The surface covered by the binder was mostly loop: an exposed stretch of a Bacteroidota amidase, with a tyrosine toward one end, a tryptophan toward the other and short helices nearby. A 71-residue helical minibinder lay across it. All structures and binding outcomes here were predicted on a computer, and none was measured.

Target sequence: MREQLIKQARSQLYVQEWPIKNNRGPGVKKYLNSVGLGEGYAWCMAFIYWCVQEVCNDYGVQNPLQKTGGVLAQWNGSKVLRVDKPEKGDVFIMDFGKGLGHAGIIVDVEGDVITTIEGNTNDEASREGYIVAEKKRKIKSINKGFIRVFNK

Starting binder: QLPSMAELRRELRALRREIEAGNIDPERFVNLIVQAMRALVEAKRRGADPGAIRRLERAIEALKRAARENQ

Predicted starting complex, target first:
Amino acid sequence: MREQLIKQARSQLYVQEWPIKNNRGPGVKKYLNSVGLGEGYAWCMAFIYWCVQEVCNDYGVQNPLQKTGGVLAQWNGSKVLRVDKPEKGDVFIMDFGKGLGHAGIIVDVEGDVITTIEGNTNDEASREGYIVAEKKRKIKSINKGFIRVFNK
Amino acid sequence: QLPSMAELRRELRALRREIEAGNIDPERFVNLIVQAMRALVEAKRRGADPGAIRRLERAIEALKRAARENQ
């Protein structure tokens, strides 16, 4: 199931907003709808939930994540899924303060670096507006923790 | 499976003209951006002609600018 989650995330690479920087568009809408939201919300967690839900649908199992678009709400609601050491298929959680956060799907781990696929919330560092993109991050930069969606 | 970079540039320019003319097609925009970005990443990975890569990058940015200006 972890490899299928990675494949699901890769299948969404470069999906982006329309119009740019407004949290809208055909792909973004489907992610937000999966957590019961309309367009116009930050969607990085909705993207993750949608990917996991698609895998769960294919396997006929319940989605282990909380049905929320909120990054910190997911962290607080998924205490039993938390892990200390990141692995492929895990979700990273970052806390930016003031109720803001960011999250993504880990697709590879090599030493102290993770490769991730992430939706939305590039307001801090990216000139690539509001897309599904692959990134590399230092494990030490992940200030909140990791969630293990699937054990296999 | 992927169109060539030259084919993608032609399609990106055509869609940009449609957007500038007020003909908005969000599905076509998202699908074409996805294809163009995949082709760009693959071209960089295989060491394709840097000039062709830069031309595709500029076509993508021009389309994005047109989308922002006509939203």
């Amino acid at each position: 199931m972890r490899e299928q989650l990675i494949k699901q995330a890769r299948s969404q690479l470069y999906v982006q907003e329309w119009p740019i920087k407004n949290n809208r568009g055909p792909g973004v809408k489907k992610y937000l709808n999966s957590v019961g939201l309309g367009e116009g919300y930050a969607w990085c967690m909705a993207f993750i939930y949608w990917c996991v839900q698609e895998v769960c649908n294919d396997y006929g199992v319940q989605n282990p994540l909380q049905k929320t678009g909120g990054v910190l709400a997911q962290w607080n609601g998924s205490k039993v899924l938390r892990v200390d050491k990141p692995e492929k298929g895990d979700v990273f959680i970052m806390d930016f303060g003031k109720g803001l956060g960011h999250a993504g799907i880990i697709v590879d781990v090599e030493g102290d670096v993770i490769t991730t696929i992430e939706g939305n919330t590039n307001d801090e560092a990216s000139r690539e507006g509001y897309i599904v993109a692959e990134k590399k991050r230092k494990i030490k930069s992940i200030n909140k923790g990791f969630i293990r969606v699937f054990n296999k | 499976q992927l169109p060539s970079m030259a084919e993608l540039r032609r399609e990106l320019r055509a869609l940009r003209r449609e957007i500038e003319a007020g003909n908005i097609d969000p599905e076509r925009f998202v699908n074409l951006i996805v294809q163009a970005m995949r082709a760009l990443v693959e071209a960089k990975r295989r060491g394709a002609d840097p000039g062709a890569i830069r031309r595709l990058e500029r076509a993508i940015e021009a389309l994005k600018r047109a989308a922002r200006e006509n939203q």

At the outset, the binder's second helix ran along the target's Tyr14, Val15, Gln16 and Trp18, and its third helix reached Trp18 and Ile20. Each mutant was made from the working design, the best so far, and compared with it. All edits were in the binder.

In this model, Pro26→Leu/Phe29→Val appeared to leave the binder worse at binding the target. The binder's Pro26 had rested against the target's Trp18 and Pro26, and Phe29 against Gln16 and Trp18. The mutant could not be placed reliably, so its contacts were unknown. Giving up two rings beside the tryptophan may have spoiled the fit.

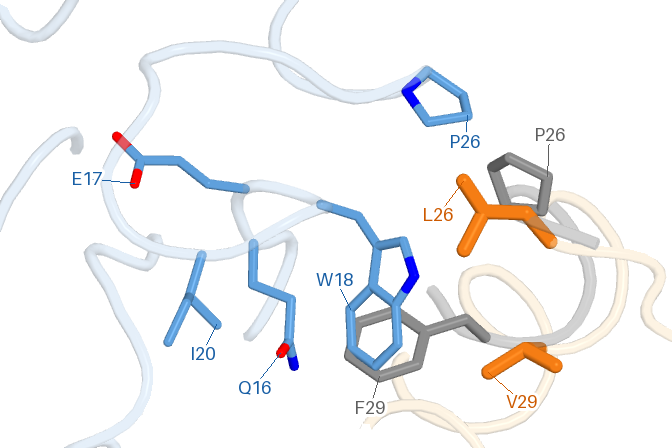
Pro26→Leu/Phe29→Val near the target's Gln16, Trp18 and Pro26, with old side chains gray, new ones orange and target residues blue. Here and below, any dashes link polar atoms that lie close in one sampled model; the discussion ignores those that don't recur across predictions.

Where Ile24→Trp/Val34→Leu was introduced, predicted affinity slipped. Ile24, in a binder loop, had touched the target's Trp18, while Val34 in the second helix had met Tyr14 and Val15. No dependable complex emerged. Both replacements were larger, so crowding at either site was plausible.

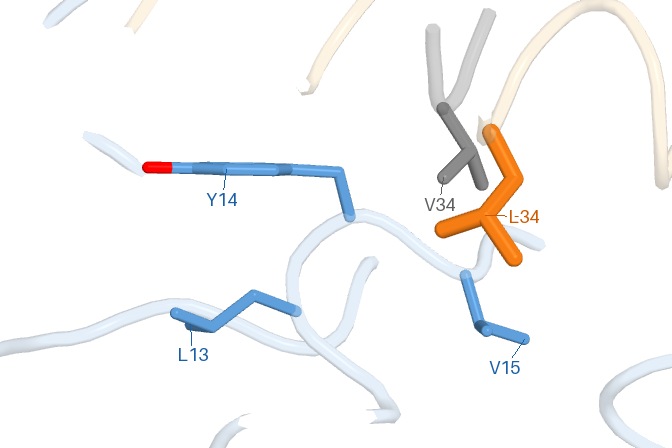
Val34→Leu beside the target's Leu13, Tyr14 and Val15.

Given Phe29→Met/Ala67→Phe, the mutant was expected to fall short of the working design in binding. Both original residues had touched the target's Trp18, from the second and third helices respectively. The binding mode became uncertain, but a ring added at 67 apparently did not make up for the one removed at 29.

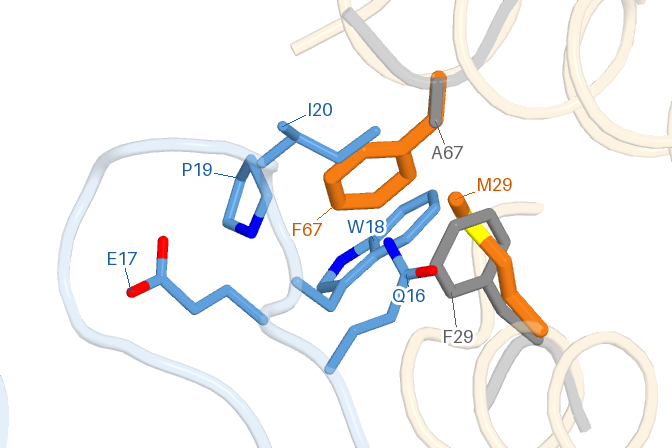
Phe29→Met/Ala67→Phe laid onto the earlier design's pose, near the target's Gln16, Trp18 and Ile20.

For Phe29→Ile/Arg38→Met/Arg68→Leu, modelled binding was weaker than that of the working design. Arg38 had lain against the target's Tyr14 and hydrogen-bonded to the Ser11 backbone, and Arg68 had leaned on Ile20. Methionine could not supply that bond, and the ring at 29 was gone too. Without a trustworthy structure, I could not separate these effects.

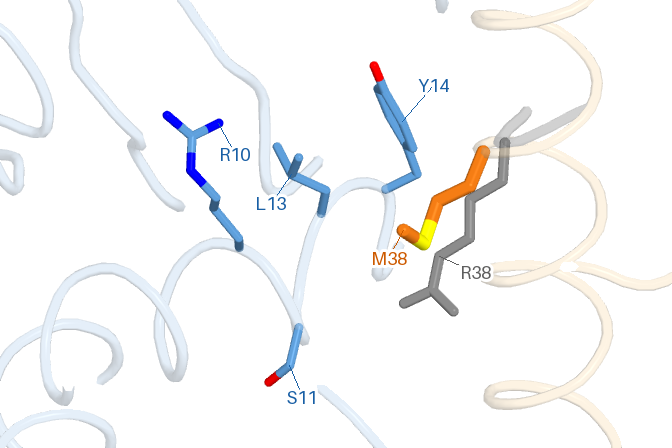
Arg38→Met beside the target's Ser11, Leu13 and Tyr14.

Val41→Ala/Arg68→Lys appeared to leave the binder no better or worse in the model, and the working design stayed. Position 41 only grazed the target's Tyr14 with either side chain, while Lys68 brushed Ile20 more lightly than arginine had. Neither contact seemed to bear much load.

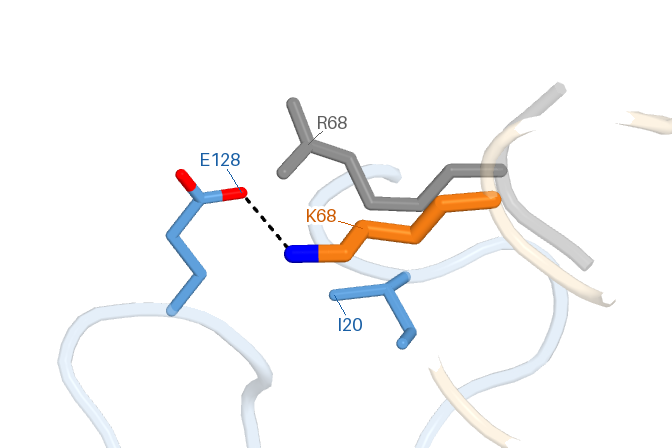
Arg68→Lys near the target's Ile20 and Glu128.

With Phe29→Tyr/Ile33→Tyr/Val34→Ala, predicted affinity climbed sharply, and this became the working design. All three sites lay in the second helix. Tyr29 kept the target's Trp18 but let go of Gln16, Tyr33 lay against Gln16 as isoleucine had, and Ala34 still met Tyr14 and Val15.

Elsewhere, the binder's Met37 gained the target's Ala125 and Ser126, and Arg38 added a hydrogen bond to the Leu13 backbone, although Ile19 lost Trp18. My reading was that the smaller residue at 34 let the helix settle more snugly, but the gain belonged to the three edits together.

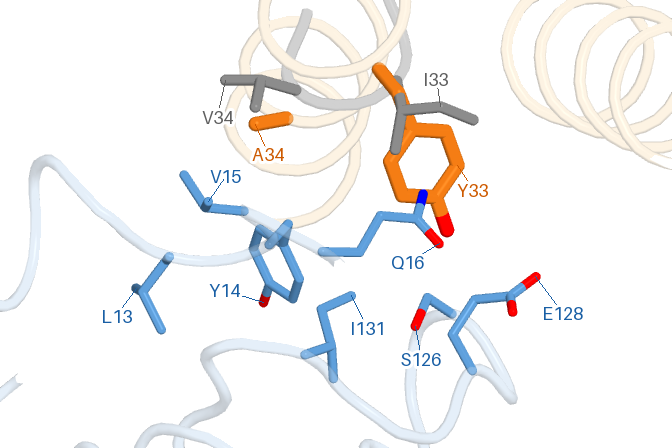
Val34→Ala and Ile33→Tyr with the target's Tyr14, Val15, Gln16 and Ser126.

The Tyr33→Gln/Gln71→Met mutant was expected to bind less well than the working design. Gln33 traded packing on the target's Gln16 for a hydrogen bond to the Tyr14 backbone. At the binder's C terminus, Met71 kept Trp18 but lost Pro19. The binder's Ile24 also left Trp18, and Met37 left Ala125 and Ser126. The new bond apparently did not repay the lost packing.

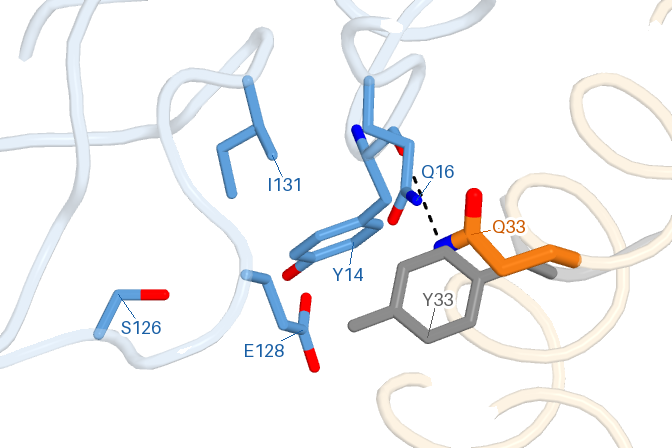
Tyr33→Gln beside the target's Tyr14 and Gln16.

For Ala34→Asp/Gln71→Ile, computed binding was far weaker, and no convincing arrangement was found. Ala34 had sat against the target's Tyr14 and Val15, where a carboxylate would probably shed water without finding a charged partner. Isoleucine might also have fitted Trp18 and Pro19 less well than Gln71 did.

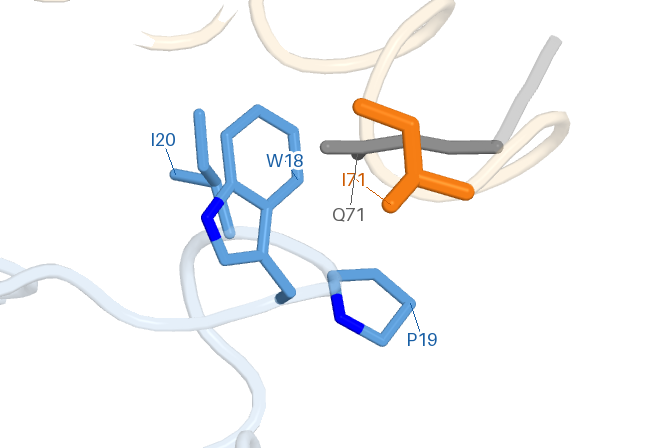
Gln71→Ile near the target's Trp18, Pro19 and Ile20.

In the model, Pro26→Ser/Asn31→Glu/Met37→Tyr left the binder worse at binding. Ser26 held the target's Trp18 but lost its Pro26, and Tyr37 held Tyr14 but lost Ala125 and Ser126. Position 31 had no lasting contact either way. The binder's Tyr29 gained a hydrogen bond to Gln16, while Lys64 lost one to the Ser126 backbone. Thinner packing at both ends of the contact stretch was a plausible cause.

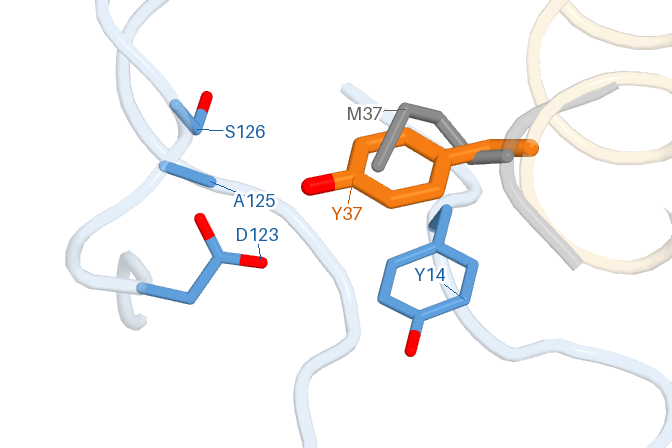
Met37→Tyr with the target's Tyr14, Ala125 and Ser126.

Where Ile24→Met/Tyr33→Phe/Ala34→Phe was made, predicted affinity fell steeply. The original residues had touched the target's Trp18, Gln16 and the Tyr14–Val15 pair, respectively, and the mutant had no reliable placement. The first two swaps changed size little, so I mainly suspected the ring forced into alanine's space at 34.

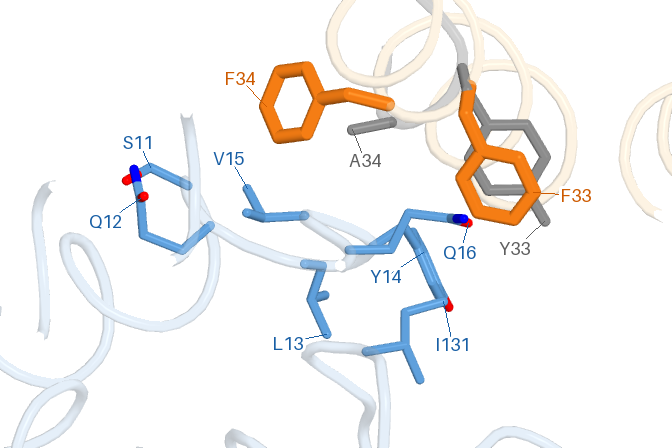
Ala34→Phe and Tyr33→Phe near the target's Tyr14, Val15 and Gln16.

Given Ala67→Ser/Arg68→Glu, the mutant was expected to surpass the working design in binding, and both edits were carried forward. In the third helix, Ala67 had simply packed against the target's Trp18, whereas Ser67 hydrogen-bonded to it, as a small hydroxyl can to an indole NH. Arg68 by then had no persistent partner, and Glu68 just brushed Ile20.

The binder's Gln71 also gained a hydrogen bond to the target's Ile20 backbone. These polar contacts seemed to outweigh the loss of Val30's contact with the target's Pro26 and of Met37's with Ala125 and Ser126.

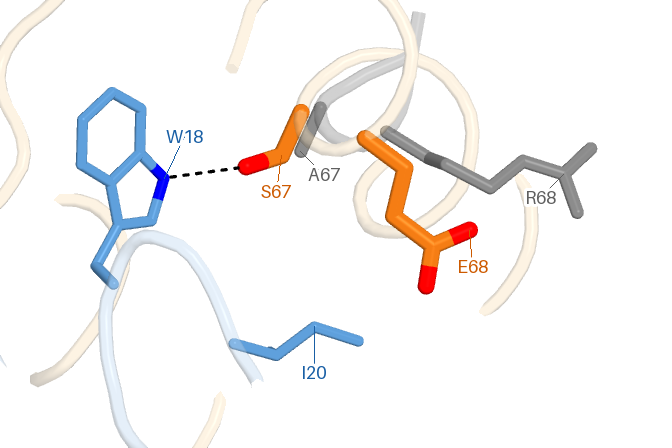
Ala67→Ser/Arg68→Glu beside the target's Trp18 and Ile20.

For Tyr29→Phe/Ala34→Tyr, modelled binding was much weaker than that of the working design, and the complex was poorly defined. Phenylalanine at 29 had already been accommodated against the target's Trp18 in the starting binder. That made the bulky Tyr34, facing Tyr14 and Val15, the likelier cause.

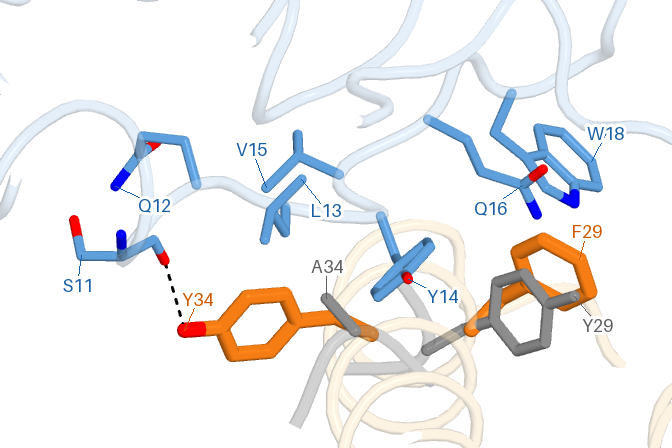
Ala34→Tyr/Tyr29→Phe along the target's Tyr14, Val15, Gln16 and Trp18.

Arg38→Leu/Gln71→Phe appeared, in this model, to leave the binder far worse at binding. Leu38 still lay against the target's Leu13 and Tyr14, but arginine's hydrogen bonds to the Ser11 and Leu13 backbone were gone. Phe71 kept Trp18 while losing Pro19 and the bond to the Ile20 backbone, and the binder's Ser67 lost its bond to Trp18. Much of the packing survived, which pointed to the hydrogen bonds as the important loss.

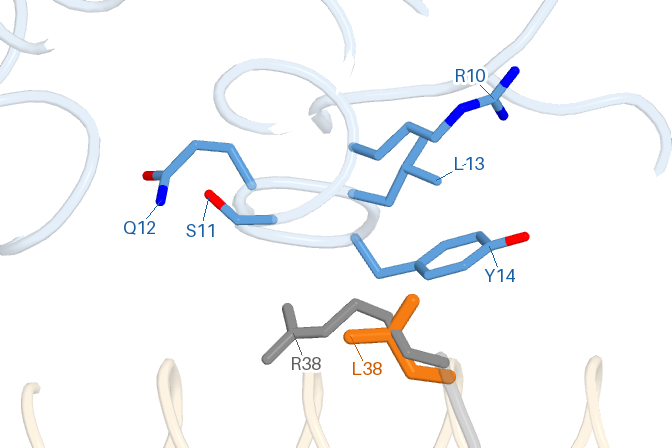
Arg38→Leu beside the target's Ser11, Leu13 and Tyr14.

With Lys64→Arg/Ala66→Val, predicted affinity rose, and the mutant became the working design. In the third helix, Lys64 had only skimmed the target's Tyr130, whereas Arg64 packed against Arg127. That brought like charges together, but arginines can stack their flat guanidinium groups, and the neighbouring binder Glu68 may have eased the repulsion. Position 66 made no stable target contact before or after, so any contribution from valine was presumably indirect.

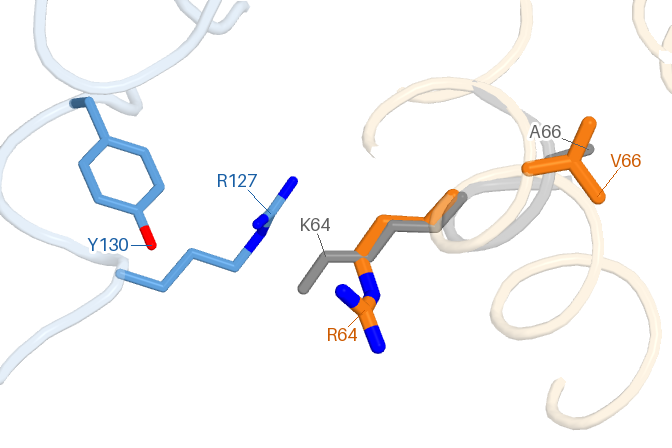
Lys64→Arg/Ala66→Val with the target's Arg127 and Tyr130.

The Tyr29→His/Ala34→Lys mutant was expected to fall far short of the working design in binding. Tyr29 by now packed on the target's Gln16 and Trp18 and hydrogen-bonded to Gln16, a reach that histidine might not match. Lys34 brought length and charge to the site against Tyr14 and Val15. The pose was too uncertain to show which mattered more.

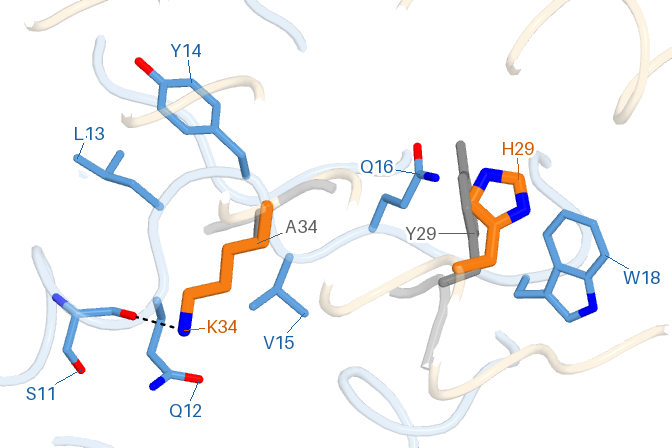
Ala34→Lys/Tyr29→His along the target's Tyr14, Val15, Gln16 and Trp18.

For Ile24→Phe/Arg64→Gln, computed binding was far weaker. Phe24 touched the target's Trp18 as isoleucine had, but Gln64 lost Arg127 and found no other partner. The binder's Ser67 went from hydrogen bonding with Trp18 to merely packing on it, and the prolines at position 26 of the two chains parted. Removing the like-charge pairing brought no net benefit, and the larger ring may have disturbed the fit around the tryptophan.

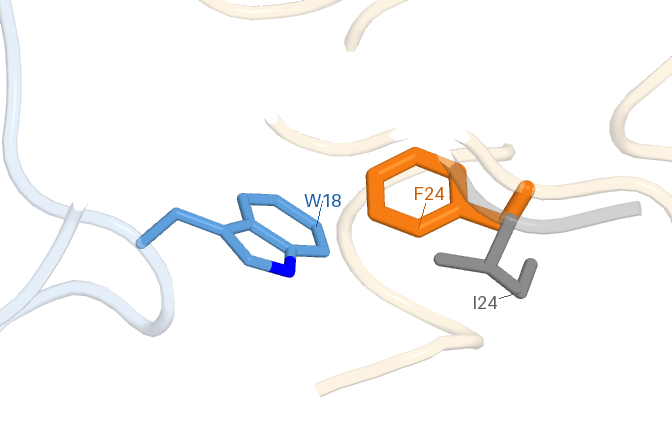
Ile24→Phe beside the target's Trp18.

In this model, Pro26→Leu/Ala34→Phe/Gln71→Phe left the binder much worse at binding, with no credible complex. The edits removed the proline that met the target's Trp18 and Pro26, put a ring against Tyr14 and Val15, and took away the glutamine that bonded to the Ile20 backbone. Each had appeared in an earlier unfavourable combination, so none could be singled out.

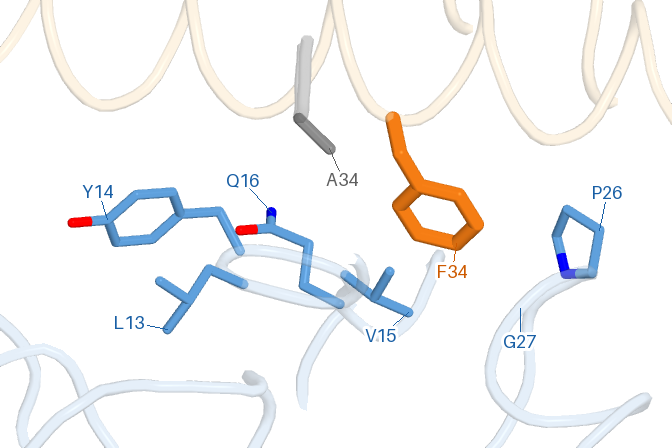
Ala34→Phe near the target's Leu13, Tyr14, Val15 and Gln16.

The best design overall carried Phe29→Tyr/Ile33→Tyr/Val34→Ala/Lys64→Arg/Ala66→Val/Ala67→Ser/Arg68→Glu and was predicted to bind far better than the starting binder. Its interface was modelled with confidence and included a salt bridge from the binder's Glu68 to the target's Arg127.

Final binder: QLPSMAELRRELRALRREIEAGNIDPERYVNLYAQAMRALVEAKRRGADPGAIRRLERAIEALRRVSEENQ

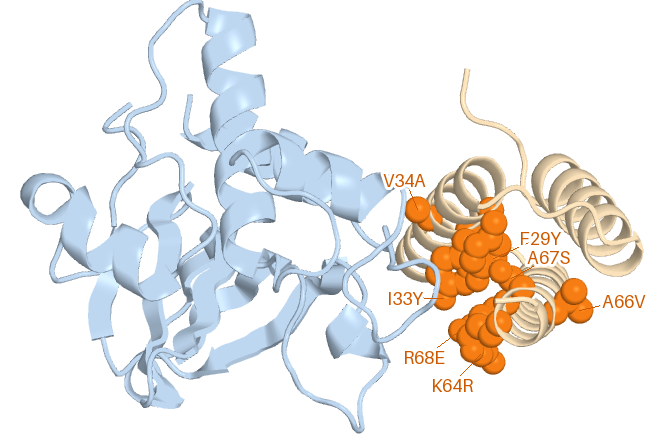
The whole final complex, with the target pale blue, the binder pale orange and side chains that differ from the start as orange spheres.

Because the edits came in groups, the preferences at single positions remained inferences. The predictions favoured a binder that surrounded the target's Trp18 with Ile24, Pro26, an aromatic ring at 29 and a small hydrogen-bonding serine at 67. They favoured tyrosines at binder positions 29 and 33 against the target's Gln16, and alanine at 34 and methionine at 37 against Tyr14. At the edges they favoured polar side chains: the binder's Arg38 bonding to the Ser11 and Leu13 backbone, Gln71 bonding to the Ile20 backbone, and Arg64 with Glu68 beside the target's Arg127.

The clearest thing to avoid was bulk or charge at binder position 34, where every mutant with Leu, Phe, Tyr, Asp or Lys lost predicted affinity. The predictions also went against combinations that replaced Ile24 or the binder's Pro26, removed the ring at 29, or exchanged the hydrogen-bonding side chains at 38 and 71 for hydrophobic ones.